# Shaping a minibinder for a Meyerozyma eL14 protein

Target, a large ribosomal subunit protein eL14 domain-containing protein from Meyerozyma: MSSYSTVKTANWRFVEVGRVVLINATKELATIVEIIDQSRVLIDGPNVQRQAIALAKTVLTPIVLSNLPRGARTGTVTKKWAAADIDAKWAATSWAKKIAAKNRRAALTDFERFQVLVLKKQRRYAVKKAVAKA

Starting minibinder, 87 residues: DEELERIIREMSLSELVRAVSEAIQVRTLEAVRVINRMMNVIDEKFDELFENGELTKEMNRRVMRVPFRATRVVREVEAEAAEEEEQ

Structure prediction before any mutation:
């Protein structure tokens, strides 16, 4: 048996029609309906208007709409999205769960940073009062 | 194989993107196997940066240069090999 029989199969995310992507700017999900060129794709989704977008402005997700025809119209995309329950599949991914947990942790960190800024203002005010008294 | 895997995992994201770009040009089954291993690690490193909030727009742009070309080459080379086997 050749050593090549132990080669691991691909587990990375292909750029293909039906691939669900996360739009970085809005954090909304859409699916690739057509590949325009090496750097741009046409996306569409129930919550995202059909548009061309640079791949650099997206993040590829592990979710794919199966059997989506190339250039599918918005109605077809919406129907297949609902039938495949994409929102539930996204919520179930370890990626979505980790992002949610991190966002919760980051919100607490932002609150802590705010508290430090408040204490710094209080310290400056206390010094200002002491100087005026003196 | 184990040595190659170790080397790939030690490479930076930038080095991996460049290496995939070079491997794409070879267009053999062996190159595809190496591409798949490198792309698996690219996705792992990308996901860590994304989850940690460390992914910059520049990093995302650099990484996104390869998935389209890698997808195309992997599928074309594997399809060509499958047809040759049937003959």
């Amino acid at each position: 048996m050749s050593s090549y029989s132990t080669v691991k199969t691909a587990n990375w995310r292909f750029v293909e029609v039906g691939r669900v992507v996360l739009i970085n700017a809005t954090k909304e999900l859409a699916t690739i309906v057509e590949i325009i060129d090496q750097s741009r794709v046409l996306i569409d989704g129930p919550n995202v208007q059909r548009q061309a977008i640079a791949l650099a402005k997206t993040v590829l997700t592990p979710i794919v709409l199966s059997n989506l025809p190339r250039g599918a119209r918005t109605g077809t995309v919406t129907k297949k999205w609902a039938a495949a329950d994409i929102d539930a599949k996204w919520a179930a991914t370890s990626w979505a769960k980790k992002i949610a947990a991190k966002n919760r942790r980051a919100a607490l960190t932002d609150f802590e940073r705010f508290q430090v800024l408040v204490l710094k203002k209080q310290r400056r005010y206390a010094v200002k009062k002491a100087v005026a008294k003196a | 194989d184990e040595e190659l895997e170790r080397i790939i995992r030690e490479m930076s994201l930038s080095e991996l993107v460049r290496a995939v770009s070079e491997a794409i040009q070879v267009r053999t089954l062996e190159a595809v196997r190496v591409i798949n291993r490198m792309m698996n690690v690219i996705d792992e490193k990308f996901d860590e940066l994304f989850e940690n909030g460390e992914l910059t727009k520049e990093m995302n742009r650099r990484v996104m240069r390869v998935p389209f070309r890698a997808t195309r080459v992997v599928r074309e080379v594997e399809a060509e090999a499958a047809e040759e086997e049937e003959q």

The site on the target includes a loop from A10 to E16, strand residues such as I35, V59 and L60, and a helix bearing W95, K98 and I99. The binder meets it with helices 3 and 4.

All structures and binding outcomes here are computed, and none has been measured. Each design is made from and compared with the parent, meaning the best design so far. Substitutions are always in the binder.

## Contacts along helices 3 and 4

Binder E51 in helix 3 rests against target W95 and K98, and binder R61 in helix 4 against target A56. If E51Y+R61L were made, would it lose grip on the target?

Prediction: Yes, its modelled grip would loosen greatly. No reliable bound arrangement emerges, so contacts cannot explain the loss or assign it to either substitution.

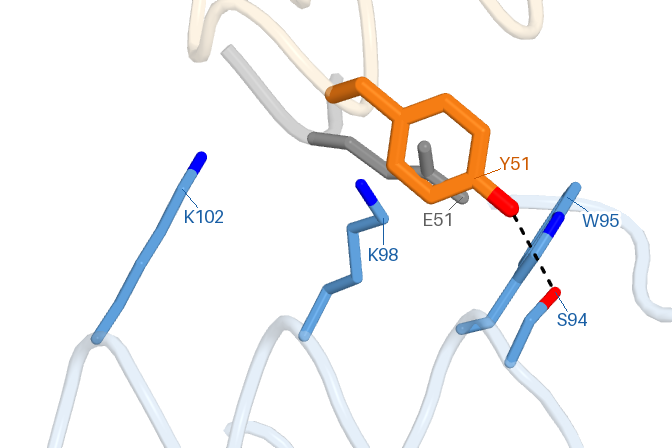
E51Y is shown with the old side chain gray, the new one orange and target S94, W95, K98 and K102 blue. These views use one predicted model apiece and draw its polar contacts as dashes; the text counts only contacts that most of the models share.

Binder M39 in helix 3 touches target W12, while binder M64 in helix 4 meets target L55, A56 and L60. Is M39F+M64V predicted to strengthen or weaken binding?

Prediction: It is predicted to weaken it sharply, leaving the binder's placement uncertain. A rigid ring or a branched valine may fit less well than flexible methionine.

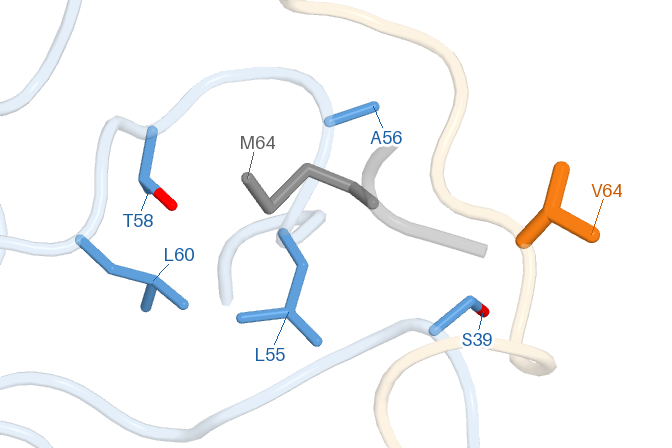
M64V is laid onto the parent's pose beside target L55, A56 and L60.

Binder D43 in helix 3 lies against target W12 and R13, making a salt bridge with R13 and a hydrogen bond to its backbone. Binder M64 touches target L55, A56 and L60. Does D43E+M64E hold on more tightly?

Prediction: Seemingly not; its computed grip is far looser, with no dependable complex. The longer acid could disturb the pairing with target R13, or a charge could be unwelcome between the leucines.

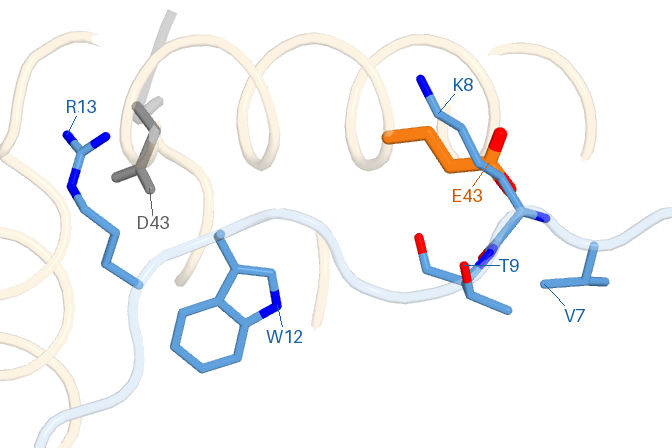
D43E is laid onto the parent's pose near target W12 and R13.

In helix 3, binder N36 touches target A10 and hydrogen-bonds to W12, and binder D47 forms a salt bridge with target R13. Is N36V+D47Y an upgrade over the parent for binding?

Prediction: No, it is a large predicted downgrade, without a trustworthy pose. Giving up both polar interactions may be the cause. The starting design remains the parent.

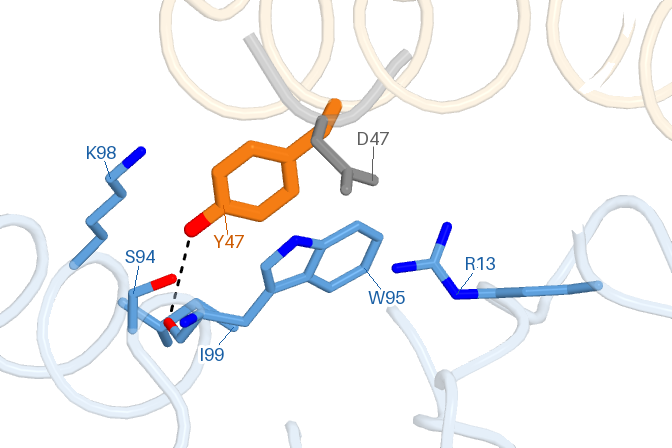
D47Y appears with target R13, W95 and K98.

## Around the target's tryptophans and strands

Binder F50 in helix 3 nestles among target L22, V59, W95 and I99. If F50W were made, would it lose grip?

Prediction: No, its expected grip stays about the same, and the parent is kept. Tryptophan retains target W95 and I99 but leaves L22 and V59, so its larger ring may offset the lost packing.

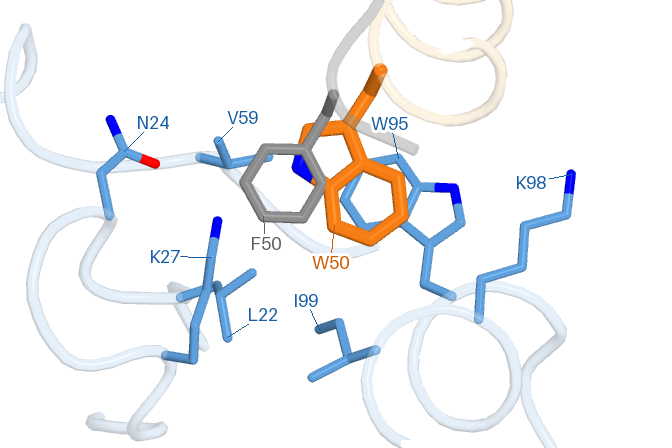
F50W is shown among target L22, V59, W95 and I99.

Binder N36 touches target A10 and hydrogen-bonds to W12, while binder F68 in helix 4 leans on target I35 and Q38. Is N36E+F68Y predicted to strengthen or weaken binding?

Prediction: It is predicted to weaken it. Binder Y68 adds target V15, and binder V74 reaches target W12. However, binder E36 touches W12 without a hydrogen bond, and binder N40 loses its bond to the backbone of target N11. Those polar losses plausibly outweigh the added packing.

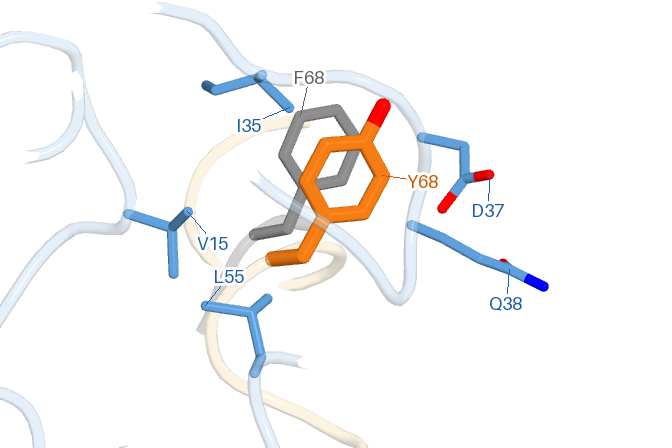
F68Y is shown beside target V15, I35 and Q38.

Binder D47 pairs its charge with target R13. Does D47Y alone hold on more tightly?

Prediction: Seemingly not; its modelled grip loosens. Tyrosine touches target R13, V59 and W95 and hydrogen-bonds to the L60 backbone, but the salt bridge disappears, and binder E51 leaves target K98. The charge pair appears to be worth more than the new contacts. The steeper fall with N36V+D47Y suggests that N36V does additional harm there.

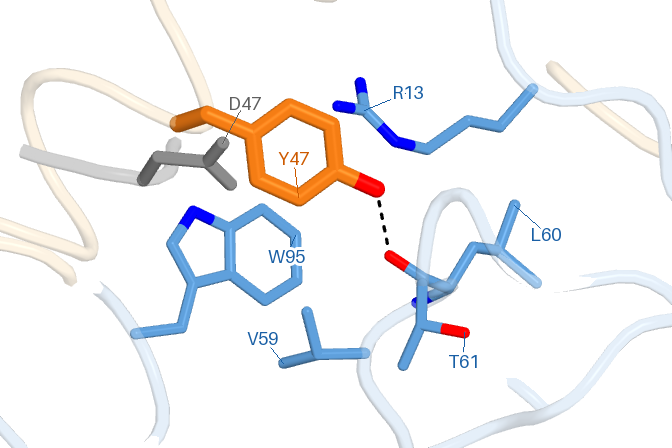
D47Y appears with target R13, V59, L60 and W95.

## The target loop from A10 to E16

Binder N40 in helix 3 touches target N11 and hydrogen-bonds to the backbones of N11 and W12. Binder E85 in helix 4 has no lasting target contact. Is N40E+E85L an upgrade for binding?

Prediction: Yes, it is a predicted upgrade and becomes the parent. Binder E40 keeps the bond to target N11 and trades the W12 bond for packing, while binder L85 makes no consistent contact. Binder F46 gains target W95, and binder F68 gains target V15. Glutamate's reach may improve the seating, although an indirect effect of E85L cannot be excluded.

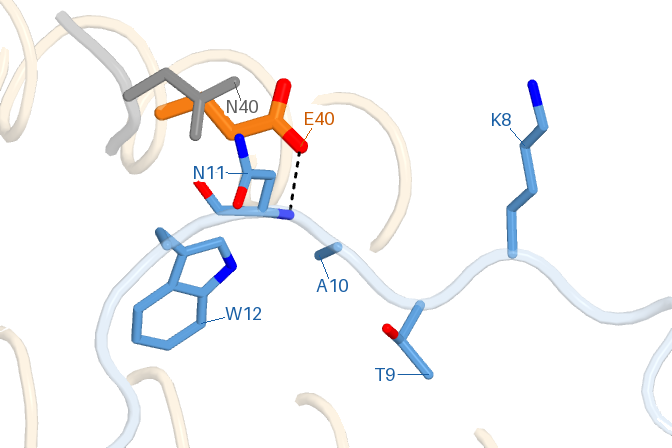
N40E is shown alongside target A10, N11 and W12.

Binder P67 sits within helix 4, against target L60. If P67A were made, would it lose grip?

Prediction: No, its computed grip would tighten, and P67A is carried forward. Alanine only grazes target W12, R13, V15 and L60. Elsewhere, binder E51 gains a hydrogen bond to target W95, while binder F46 and M64 shed some packing. The benefit probably comes from a more regular helix, since alanine restores the backbone hydrogen-bond donor that proline lacks.

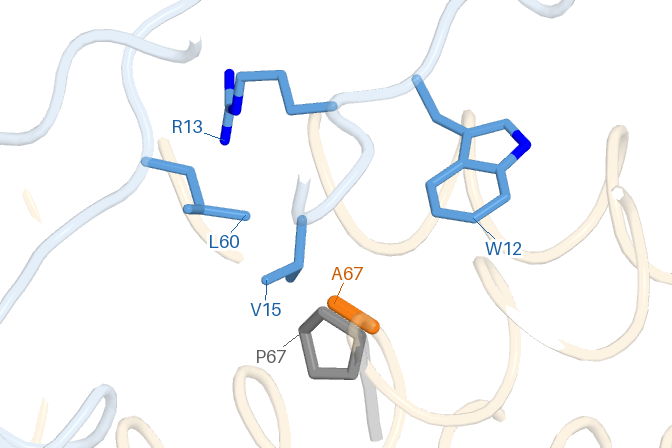
P67A appears with target W12, R13, V15 and L60.

Binder R75 in helix 4 lies on target F14 and forms a salt bridge with E16. Is R75N predicted to strengthen or weaken binding?

Prediction: Neither; predicted binding stays about the same, and the parent stands. Asparagine loses the bridge and just brushes target F14, while binder M64 regains target A56. This bridge seems to contribute little.

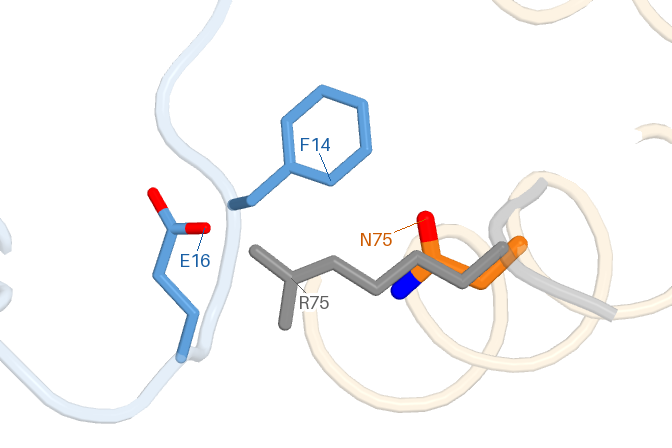
R75N is shown beside target F14 and E16.

## Hydrophobic patches and charge pairs

In the present parent, binder F50 touches target L22, V59 and W95, and binder M64 touches target L55 and L60. Does F50W+M64A hold on more tightly?

Prediction: Seemingly not; its expected grip stays similar, and the pair is not kept. Binder W50 meets target W95 and I99, and binder A64 retains only target L55. Binder N36 gains packing against target W12, while binder E51 loses its hydrogen bond to target W95. Methionine's bulk appears dispensable, at least alongside F50W.

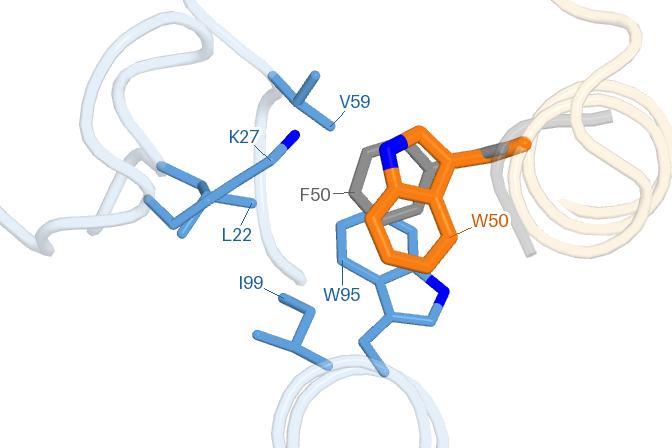
F50W appears among target L22, V59, W95 and I99.

Binder D47 forms a salt bridge with target R13 and touches W95. Binder R75 forms one with target E16 and touches F14. Is D47N+R75M an upgrade for binding?

Prediction: No, it is a modelled downgrade. The packing survives and binder N47 hydrogen-bonds to target R13, but both bridges are gone. Because R75N is tolerated and D47Y is costly, the lost charge at binder position 47 is the likelier cause, though it is not isolated here.

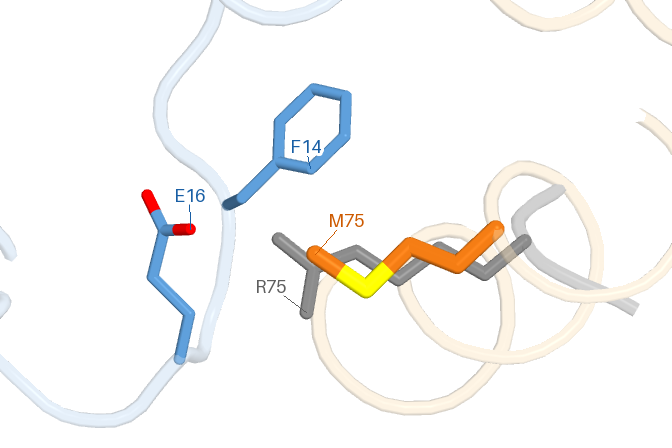
R75M is shown beside target F14 and E16.

Binder F50 contacts target L22, V59 and W95, while binder F68 now contacts target V15, I35, D37, Q38 and L55. If F50W+F68Y were made, would it lose grip?

Prediction: No, its predicted grip would tighten, making this the parent. Binder W50 rests on target W95 and I99, and binder Y68 keeps all its position's partners except target L55. Aromatics with polar groups may suit these partly polar surroundings, but the contacts do not clearly explain the gain. F50W's earlier neutrality points toward F68Y or the combination.

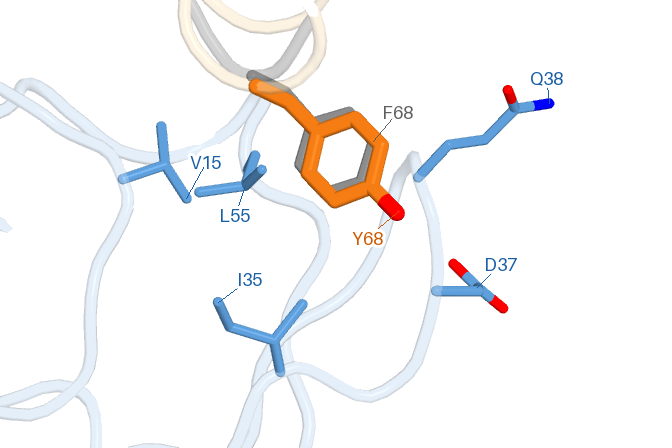
F68Y appears with target V15, I35, D37, Q38 and L55.

## Partners of target W12 and W95

Binder E51 lies against target W95, and binder A67 skims target W12, R13, V15 and L60. Is E51I+A67F predicted to strengthen or weaken binding?

Prediction: It is predicted to weaken it greatly. Binder I51 touches target K98 instead, and binder F67 presses on target W12 and L60. Binder D47 and W50 gain contacts, but binder N60 loses its hydrogen bond to the target T58 backbone, and binder V74 leaves target F14. The bulky ring may displace helix 4, though E51I could also contribute.

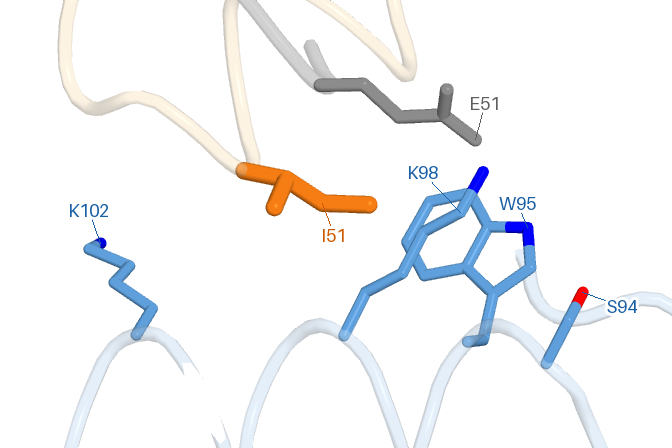
E51I is shown near target W95 and K98.

Binder N36 touches target A10 and W12, hydrogen-bonding to the latter. Binder D43 touches target W12 and holds R13 by both side chain and backbone. Does N36R+D43E hold on more tightly?

Prediction: Seemingly not; its computed grip loosens sharply. Binder E43 preserves aspartate's interactions, while binder R36 moves its hydrogen bond from target W12 to the T9 backbone. Binder E40 loses target W12, and binder V74 shifts from target F14 to W12. Either longer side chain may upset the fit along this loop.

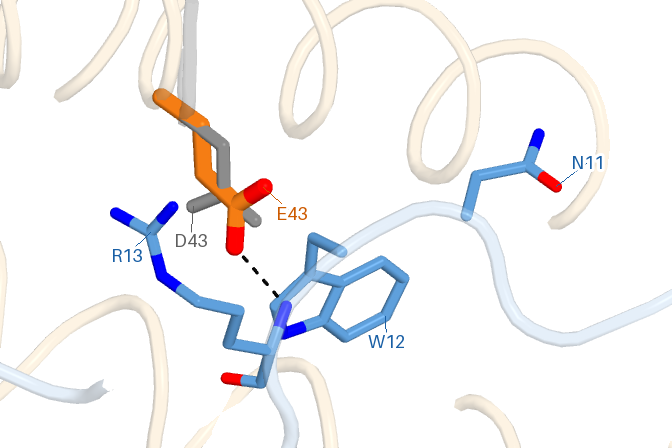
D43E appears with target N11, W12 and R13.

Binder M39 rests on target W12, and binder R61 on target A56. Is M39K+R61F an upgrade for binding?

Prediction: No, it is a large predicted downgrade, and the parent is kept. No convincing complex is available to explain it. Lysine's charge may suit the tryptophan contact poorly, or phenylalanine may be a poor replacement for arginine.

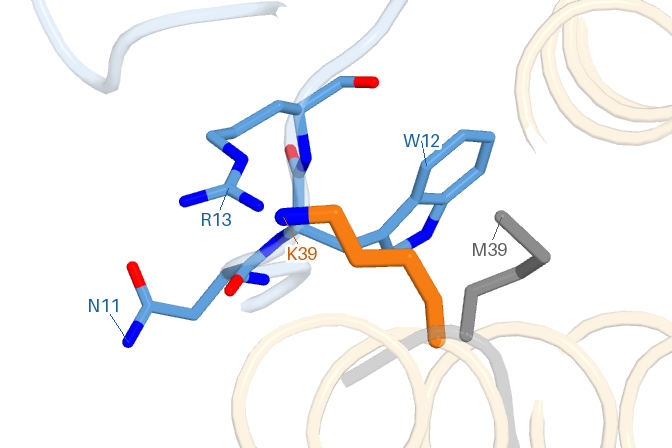
M39K is laid onto the parent's pose beside target N11, W12 and R13.

## The whole interface

The best design carries N40E+F50W+P67A+F68Y+E85L. Its interface is modelled with confidence, and it is predicted to bind far better than the starting design.

Final sequence: DEELERIIREMSLSELVRAVSEAIQVRTLEAVRVINRMMEVIDEKFDELWENGELTKEMNRRVMRVAYRATRVVREVEAEAAEELEQ

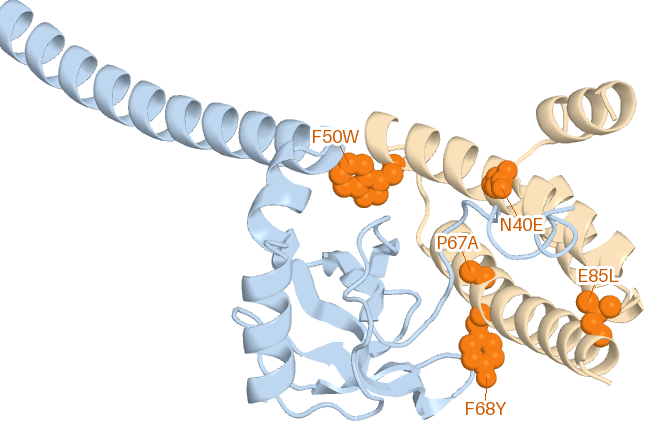
The final complex shows the target in pale blue, the binder in pale orange and side chains that differ from the start as orange spheres.

On binder helix 3, the predictions favor a close match to the target loop: N36 to hydrogen-bond with target W12, M39 and E40 to lie against it, and the short acids D43 and D47 to pair with target R13. Farther along, they favor an aromatic at binder position 50, with E51 beside it, facing target W95.

On helix 4, they favor a small, helix-friendly alanine at 67 and, together with W50, tyrosine at 68 against target V15, I35, D37 and Q38. Binder N60 and T71 hydrogen-bond to the target backbone, though neither is varied. Binder position 75 tolerates asparagine, and 64 tolerates alanine alongside F50W.

The predictions disfavor removing the charge at binder position 47, even in exchange for more contacts. They also disfavor designs that replace N36, M39, D43, E51 or R61, put valine or glutamate at 64, or put phenylalanine at 67, although these warnings rest on paired substitutions.